User: The target is the Ribonucleases P/MRP subunit Pop8-like domain-containing protein from Ceratobasidiaceae.

Target sequence: MSKAKSRTLESPYHYIFLEVSPPTEHLSLRYAIQKALQQTFGITRAGIAVDILSEEGDSVVIRVVSEDAKYVVSALPTWSNPTMRVLKETPFLPSGDIIDE

Starting antibody Fv: VH: QVQLVQSGGEVKKPGASVKVSCKASGYTSTYRYLSWVRQAPGQGLEWMGWINLDNGKTNYEQKFQGRVTMTTDTSTGTAYMELRSLTSDDTAVYYCARLKVFIIKSSMLMFMDVWGQGTTVTVSS VL: DIQLTQSPDSLAVSLGERATINCKSSQSLFNEFNQDSDLAWYQQKPGQPPKLLIYWVDIRASGVPDRFSGSGSGTDFTLTISSLQAEDVAVYYCQQSLQQRLTFGGGTKVDIK

Reply: All structures and binding outcomes here are computed predictions, not measurements.

User: Numbering sequentially along each chain, the first mutant is HC R32Y + LC F33S + LC D58F. HC R32 forms a salt bridge with target E56, LC F33 rests on target P94, and LC D58 pairs with target K88. Is this expected to enhance or reduce affinity?

Reply: It is expected to reduce it. Neither new aromatic residue holds a contact, LC S33 only grazes target F92 and I99, and the binder shifts. The lost charge pairs may be responsible, but the changes cannot be judged separately.

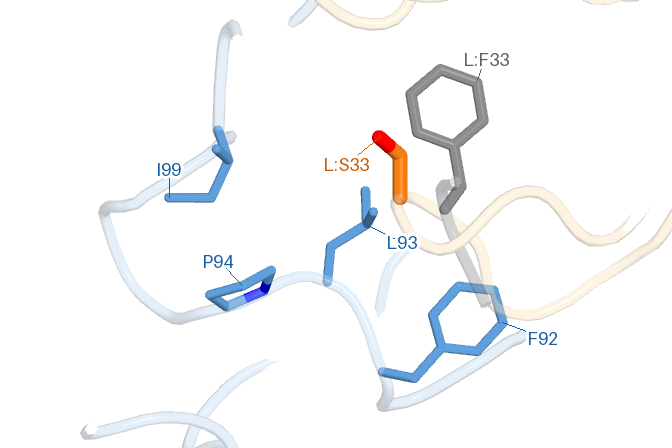
LC F33S near target F92, L93, P94 and I99, with the old side chain gray, the new one orange and target residues blue. Only one of the repeated predictions is pictured each time, with dashes for its possible hydrogen bonds; the description keeps to bonds found in a majority of the models.

User: HC T30, in CDR-H1, shares a backbone hydrogen bond with target G57. Does HC T30V improve binding?

Reply: No, the prediction is a regression. Valine leans on target P23 and the backbone bond disappears. Polar links to target E19, S59 and K88 go too, suggesting a disturbance beyond this loop.

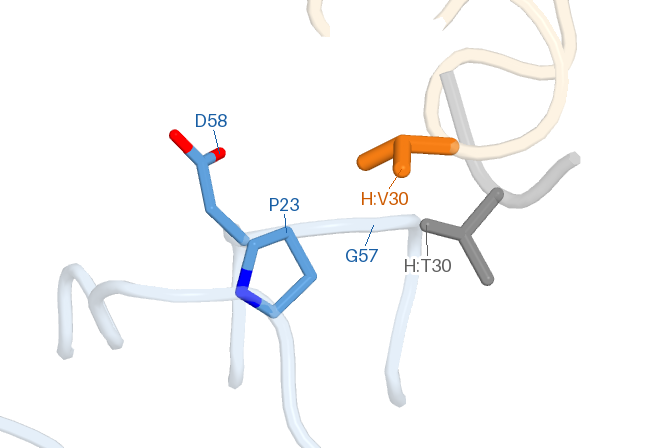
HC T30V with target P23, G57 and D58.

User: HC R32 lies against target E56, adding a backbone hydrogen bond to its salt bridge. Does HC R32F alone sacrifice binding strength?

Reply: Yes, predicted strength is sacrificed. Phenylalanine finds no lasting partner. As with tyrosine, an uncharged ring seems a poor replacement for a positive charge beside this glutamate.

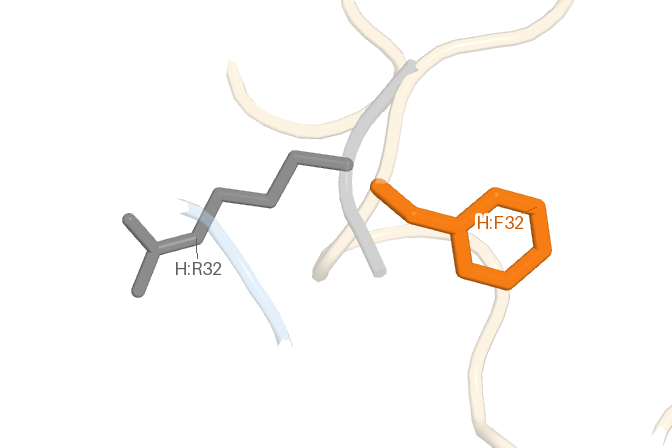
HC R32F, with the old binder laid onto the new pose and no target residue close enough to draw.

User: HC Y31 covers target G57 and hydrogen-bonds to the backbone of target D58. Is HC Y31D bad news for binding?

Reply: Yes, very bad news in the prediction, which yields no reliable placement of the binder. Losing the ring while adding negative charge near target E56 and D58 may be more than this version of the interface can absorb.

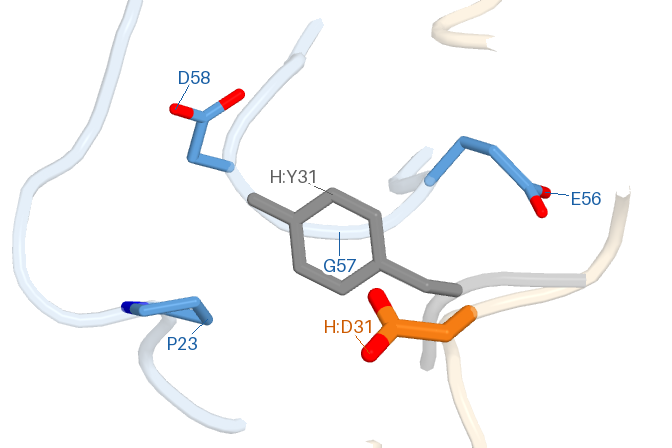
HC Y31D, laid onto the earlier design's pose, with target P23, E56, G57 and D58.

User: HC Y33 sits against target E56. Is HC Y33V neutral for binding?

Reply: No, it is predicted to be highly detrimental, and the binding arrangement becomes uncertain. Valine may be too short to reach the glutamate or support the surrounding loops.

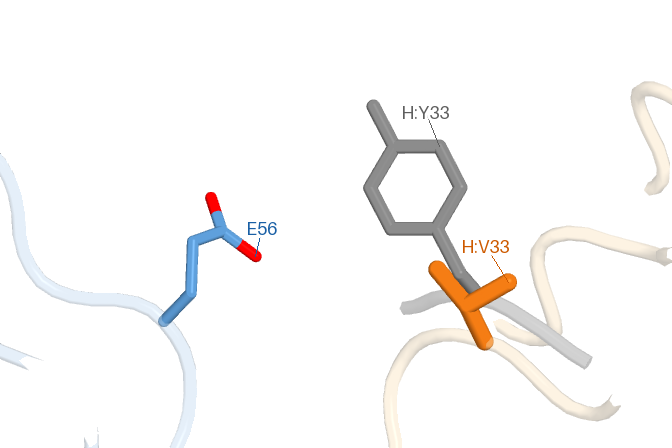
HC Y33V beside target E56.

User: In CDR-H3, HC K100 forms salt bridges with target E19 and D58 and a hydrogen bond with target S59. Does HC K100R disrupt association?

Reply: Yes, modelled association suffers. Arginine keeps those interactions, but the binder moves and LC Y55 loses hold of target E19 and L87. The bulkier charged group probably fits less well.

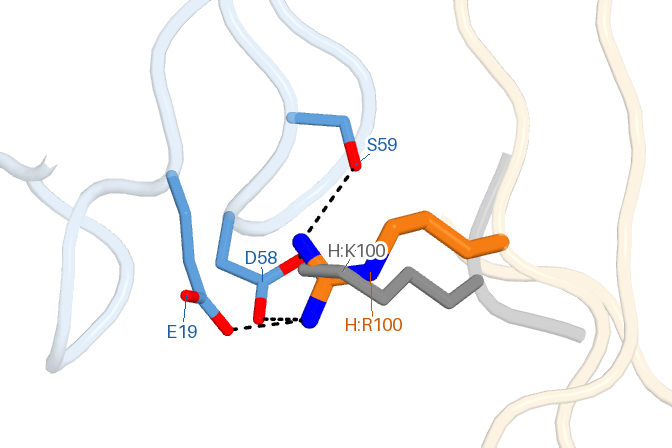
HC K100R with target E19, D58 and S59.

User: Next is HC K100L + HC F102Y + LC D58G. HC K100 and LC D58 make the salt bridges already described, while HC F102 nestles against target F17, S59 and L87. Should affinity rise or fall?

Reply: It is expected to fall sharply, with no dependable bound structure. Removing charge pairs and adding a hydroxyl at a largely hydrophobic patch could each hurt, but their shares are unknown.

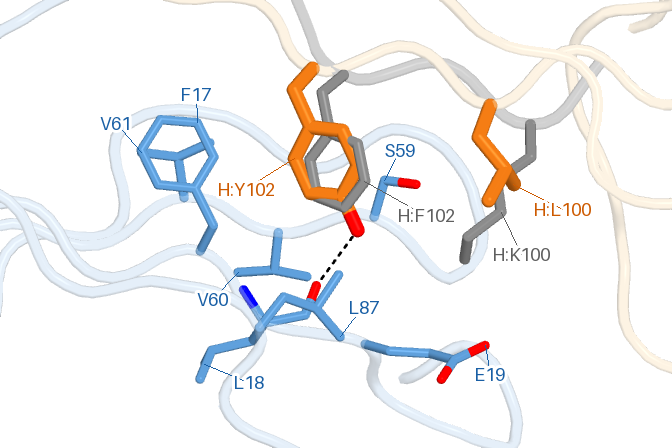
HC F102Y and HC K100L with target F17, L18, E19, S59, V60, V61 and L87.

User: HC I103, also in CDR-H3, makes a backbone hydrogen bond to target S54. Is HC I103K an improvement?

Reply: Yes, a predicted improvement, and it becomes the best design so far. Lysine keeps the bond and lies along target E56, which HC V101 now touches too. A long, positive side chain plausibly suits this acidic edge, although it forms no salt bridge in this structure.

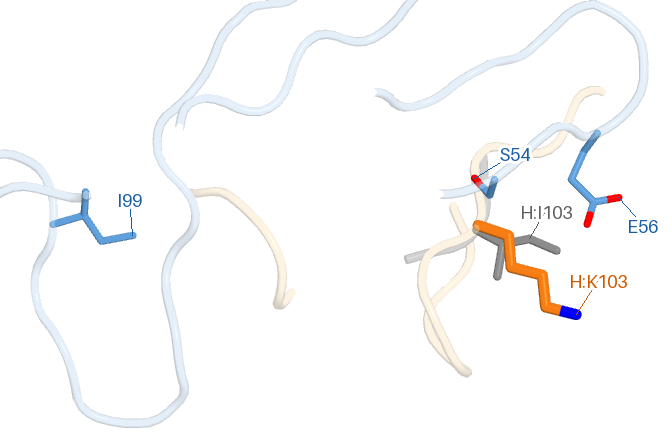
HC I103K with target S54, E56 and I99.

User: In that design, LC N34 of CDR-L1 rests against target T90. Does adding LC N34I cost binding strength?

Reply: No, predicted strength improves, so this change joins HC I103K in the best design so far. Isoleucine only brushes target T90, and the contacts do not explain the gain. A nonpolar side chain may simply be more comfortable near target F17 and L93.

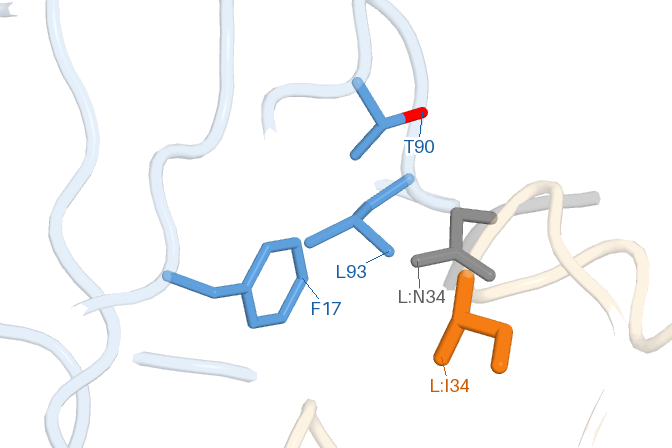
LC N34I with target F17, T90 and L93.

User: Nearby, LC E32 has no persistent contact with the target. Is LC E32W bad news?

Reply: No, the prediction is neither good nor bad. Tryptophan reaches target L93, but that extra hydrophobic contact apparently adds little, and the change is not kept.

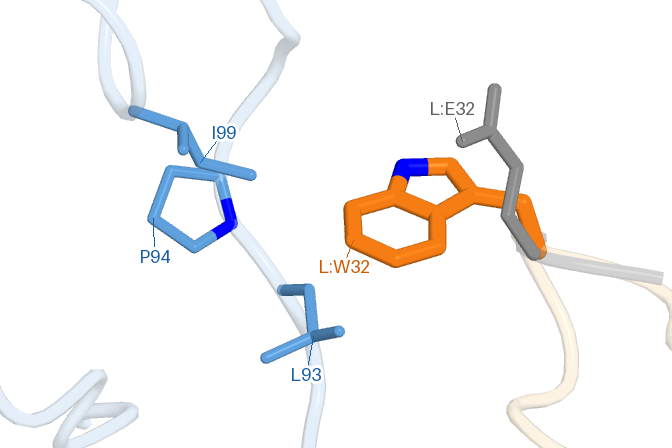
LC E32W with target L93, P94 and I99.

User: HC V101 in CDR-H3 now presses against target E56. Is HC V101S a neutral change?

Reply: No, it is computed to be detrimental. A backbone hydrogen bond to target S59 replaces the contact with E56, and HC R32 loses its bond to the backbone of target E55. Valine's nonpolar bulk probably helps seat the loop.

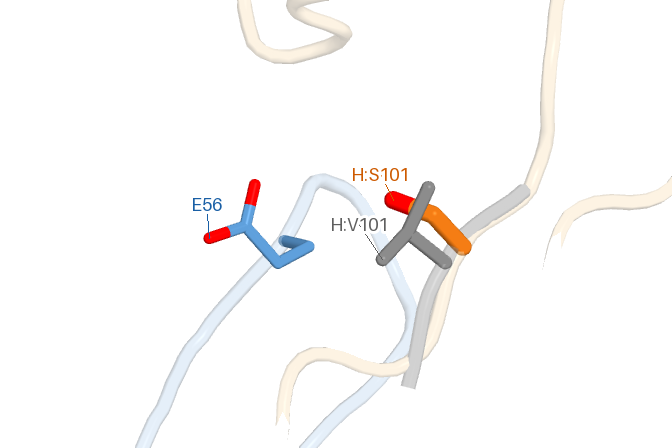
HC V101S beside target E56.

User: Now take HC T30Y + HC F102V + LC W56L. HC T30 bonds to target G57, HC F102 touches target F17, S59, V61 and L87, and LC W56 in CDR-L2 lies against target F17 and K88. Is association disrupted?

Reply: Yes, severely, according to the prediction. HC Y30 keeps the backbone bond and reaches target P23, T24 and E25, but HC V102 retains only target F17 and LC L56 loses contact. Shrinking both aromatics likely leaves the target's sheet poorly covered, though no change is isolated.

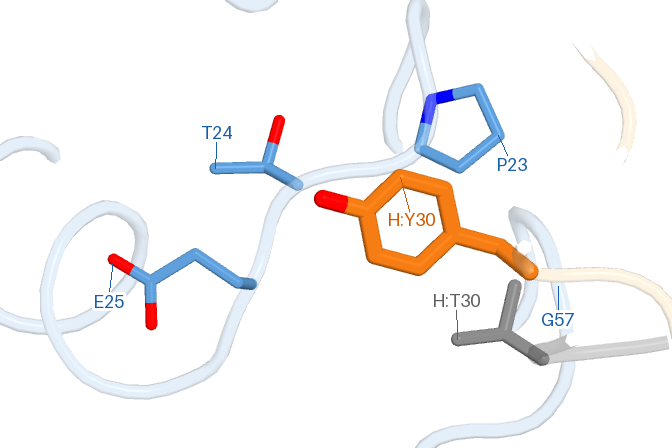
HC T30Y with target P23, T24, E25 and G57.

User: Consider HC Y31N + HC N52H + LC D36S. HC Y31 contacts target G57 and D58, HC N52 in CDR-H2 has no regular partner, and LC D36 in CDR-L1 forms a salt bridge with target K88. Is this expected to enhance or reduce affinity?

Reply: It is expected to enhance it, and all three changes enter the best design so far. The new residues only skim the target: HC N31 at E56 and G57, HC H52 at E56, and LC S36 at K88. HC K103 takes over the salt bridge to target E56 from HC R32, HC F102 extends to target V60, and HC T30 loses its backbone bond. A better seated CDR-H3 may explain the gain, but no single change can be credited.

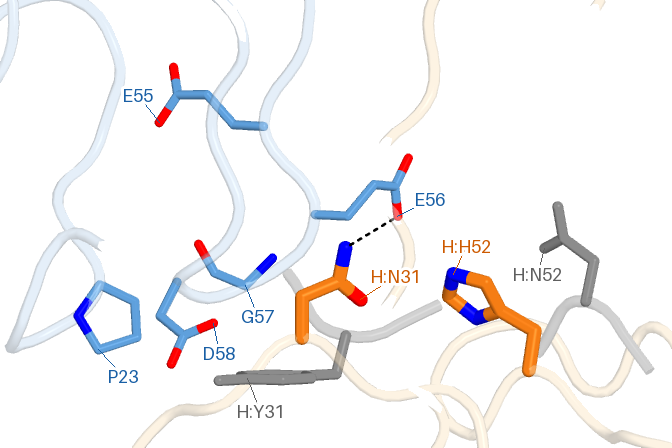
HC Y31N and HC N52H with target P23, E55, E56, G57 and D58.

User: LC F33 now sits against target Y15 and F92, with a backbone hydrogen bond to target T90. Does LC F33V represent an improvement?

Reply: No, a large predicted regression. Valine touches target Y15 and F17 but loses F92 and the T90 bond, and the salt bridge from HC K103 to target E56 also goes. This aromatic patch seems to need a large ring, consistent with the earlier mutant containing LC F33S.

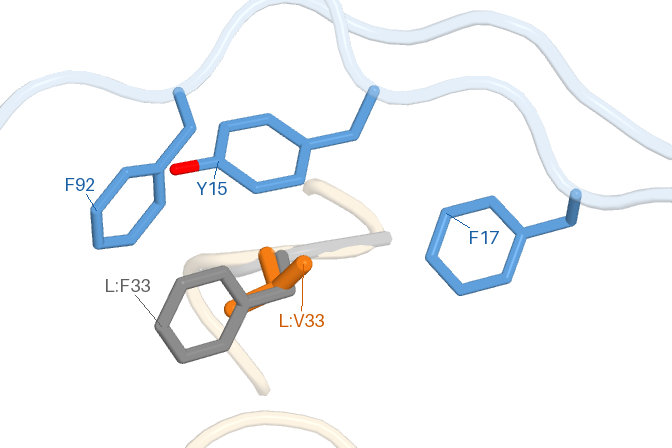
LC F33V with target Y15, F17 and F92.

User: Next is HC Y27L + HC R98V + LC Y55K. HC Y27 in CDR-H1 makes no stable contact, HC R98 in CDR-H3 grazes target D58, and framework residue LC Y55 now just brushes target L87. Is strength sacrificed?

Reply: No, predicted strength is about preserved, and the best design so far stands. Neither new HC residue engages the target. LC K55 rests on target L87 but nears the like-charged target R85, while CDR-H1 gains polar contacts with target E56, G57 and D58. These effects may cancel or simply be minor.

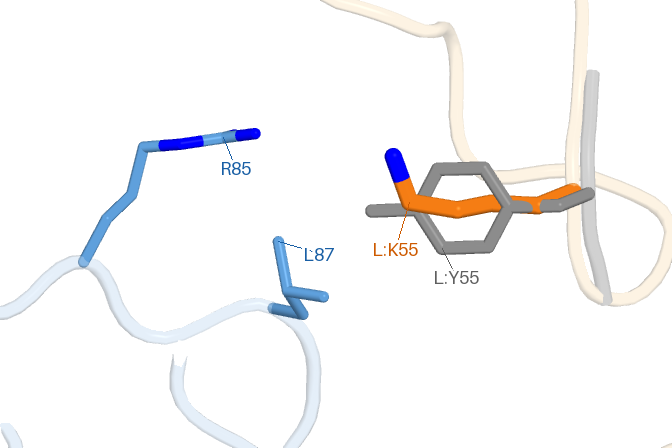
LC Y55K with target R85 and L87.

User: HC N31 lightly touches target E56 and G57. Is HC N31D bad news for binding?

Reply: No, predicted binding is about the same, and the change is not adopted. Aspartate holds no contact. It was very damaging in place of the original tyrosine, so the interface has probably come to rely less on this position.

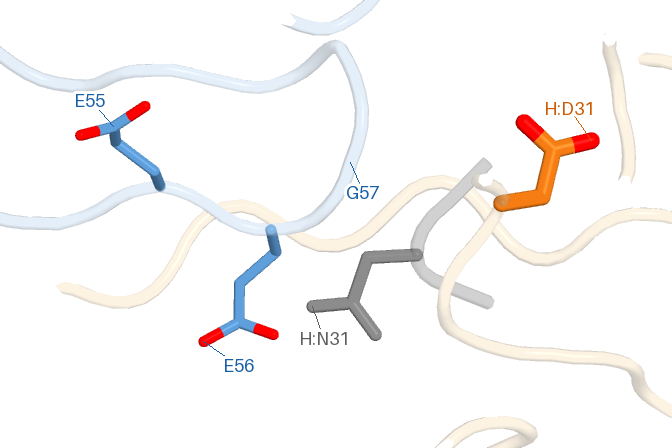
HC N31D with target E55, E56 and G57.

User: Which design is best overall?

Reply: The one carrying HC Y31N + HC N52H + HC I103K + LC N34I + LC D36S. It is predicted to bind far better than the start, with a confidently modelled interface.

Its sequence: VH: QVQLVQSGGEVKKPGASVKVSCKASGYTSTNRYLSWVRQAPGQGLEWMGWIHLDNGKTNYEQKFQGRVTMTTDTSTGTAYMELRSLTSDDTAVYYCARLKVFKIKSSMLMFMDVWGQGTTVTVSS VL: DIQLTQSPDSLAVSLGERATINCKSSQSLFNEFIQSSDLAWYQQKPGQPPKLLIYWVDIRASGVPDRFSGSGSGTDFTLTISSLQAEDVAVYYCQQSLQQRLTFGGGTKVDIK

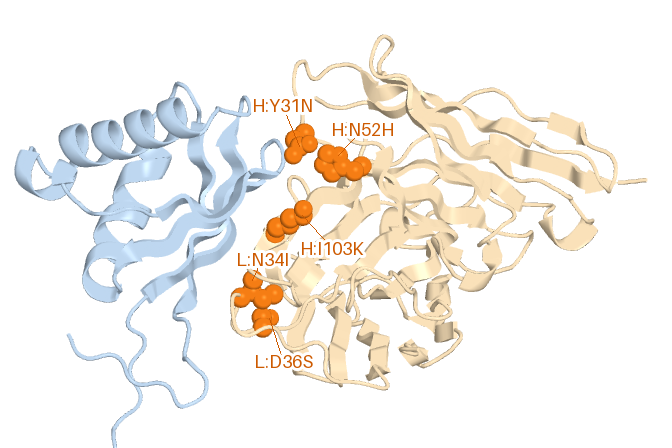
The whole final complex, with the target pale blue, the binder pale orange and side chains that differ from the start as orange spheres.

User: What does this target want from a binder?

Reply: The predictions favor positive charge at its acidic residues and aromatic cover over its sheet. Lysine at HC 100 pairs with target E19 and D58, while lysine at HC 103 pairs with target E56 and bonds through its backbone to target S54. HC F102 covers target F17, S59, V60, V61 and L87, and HC I104 meets target Y15.

On the LC side, they favor phenylalanine at 33 against target Y15 and F92, and isoleucine at 34, which ends up beside target F17 and K88. LC W56 covers that same pair, although it and HC F102 were only changed in combinations.

The predictions argue against shrinking LC F33, HC Y33 or HC V101, swapping HC K100 for arginine, putting a ring at HC 32, or using valine at HC 30. Extra bulk at LC 32 brings no expected gain, and whether HC 31 tolerates negative charge appears to depend on the rest of the interface.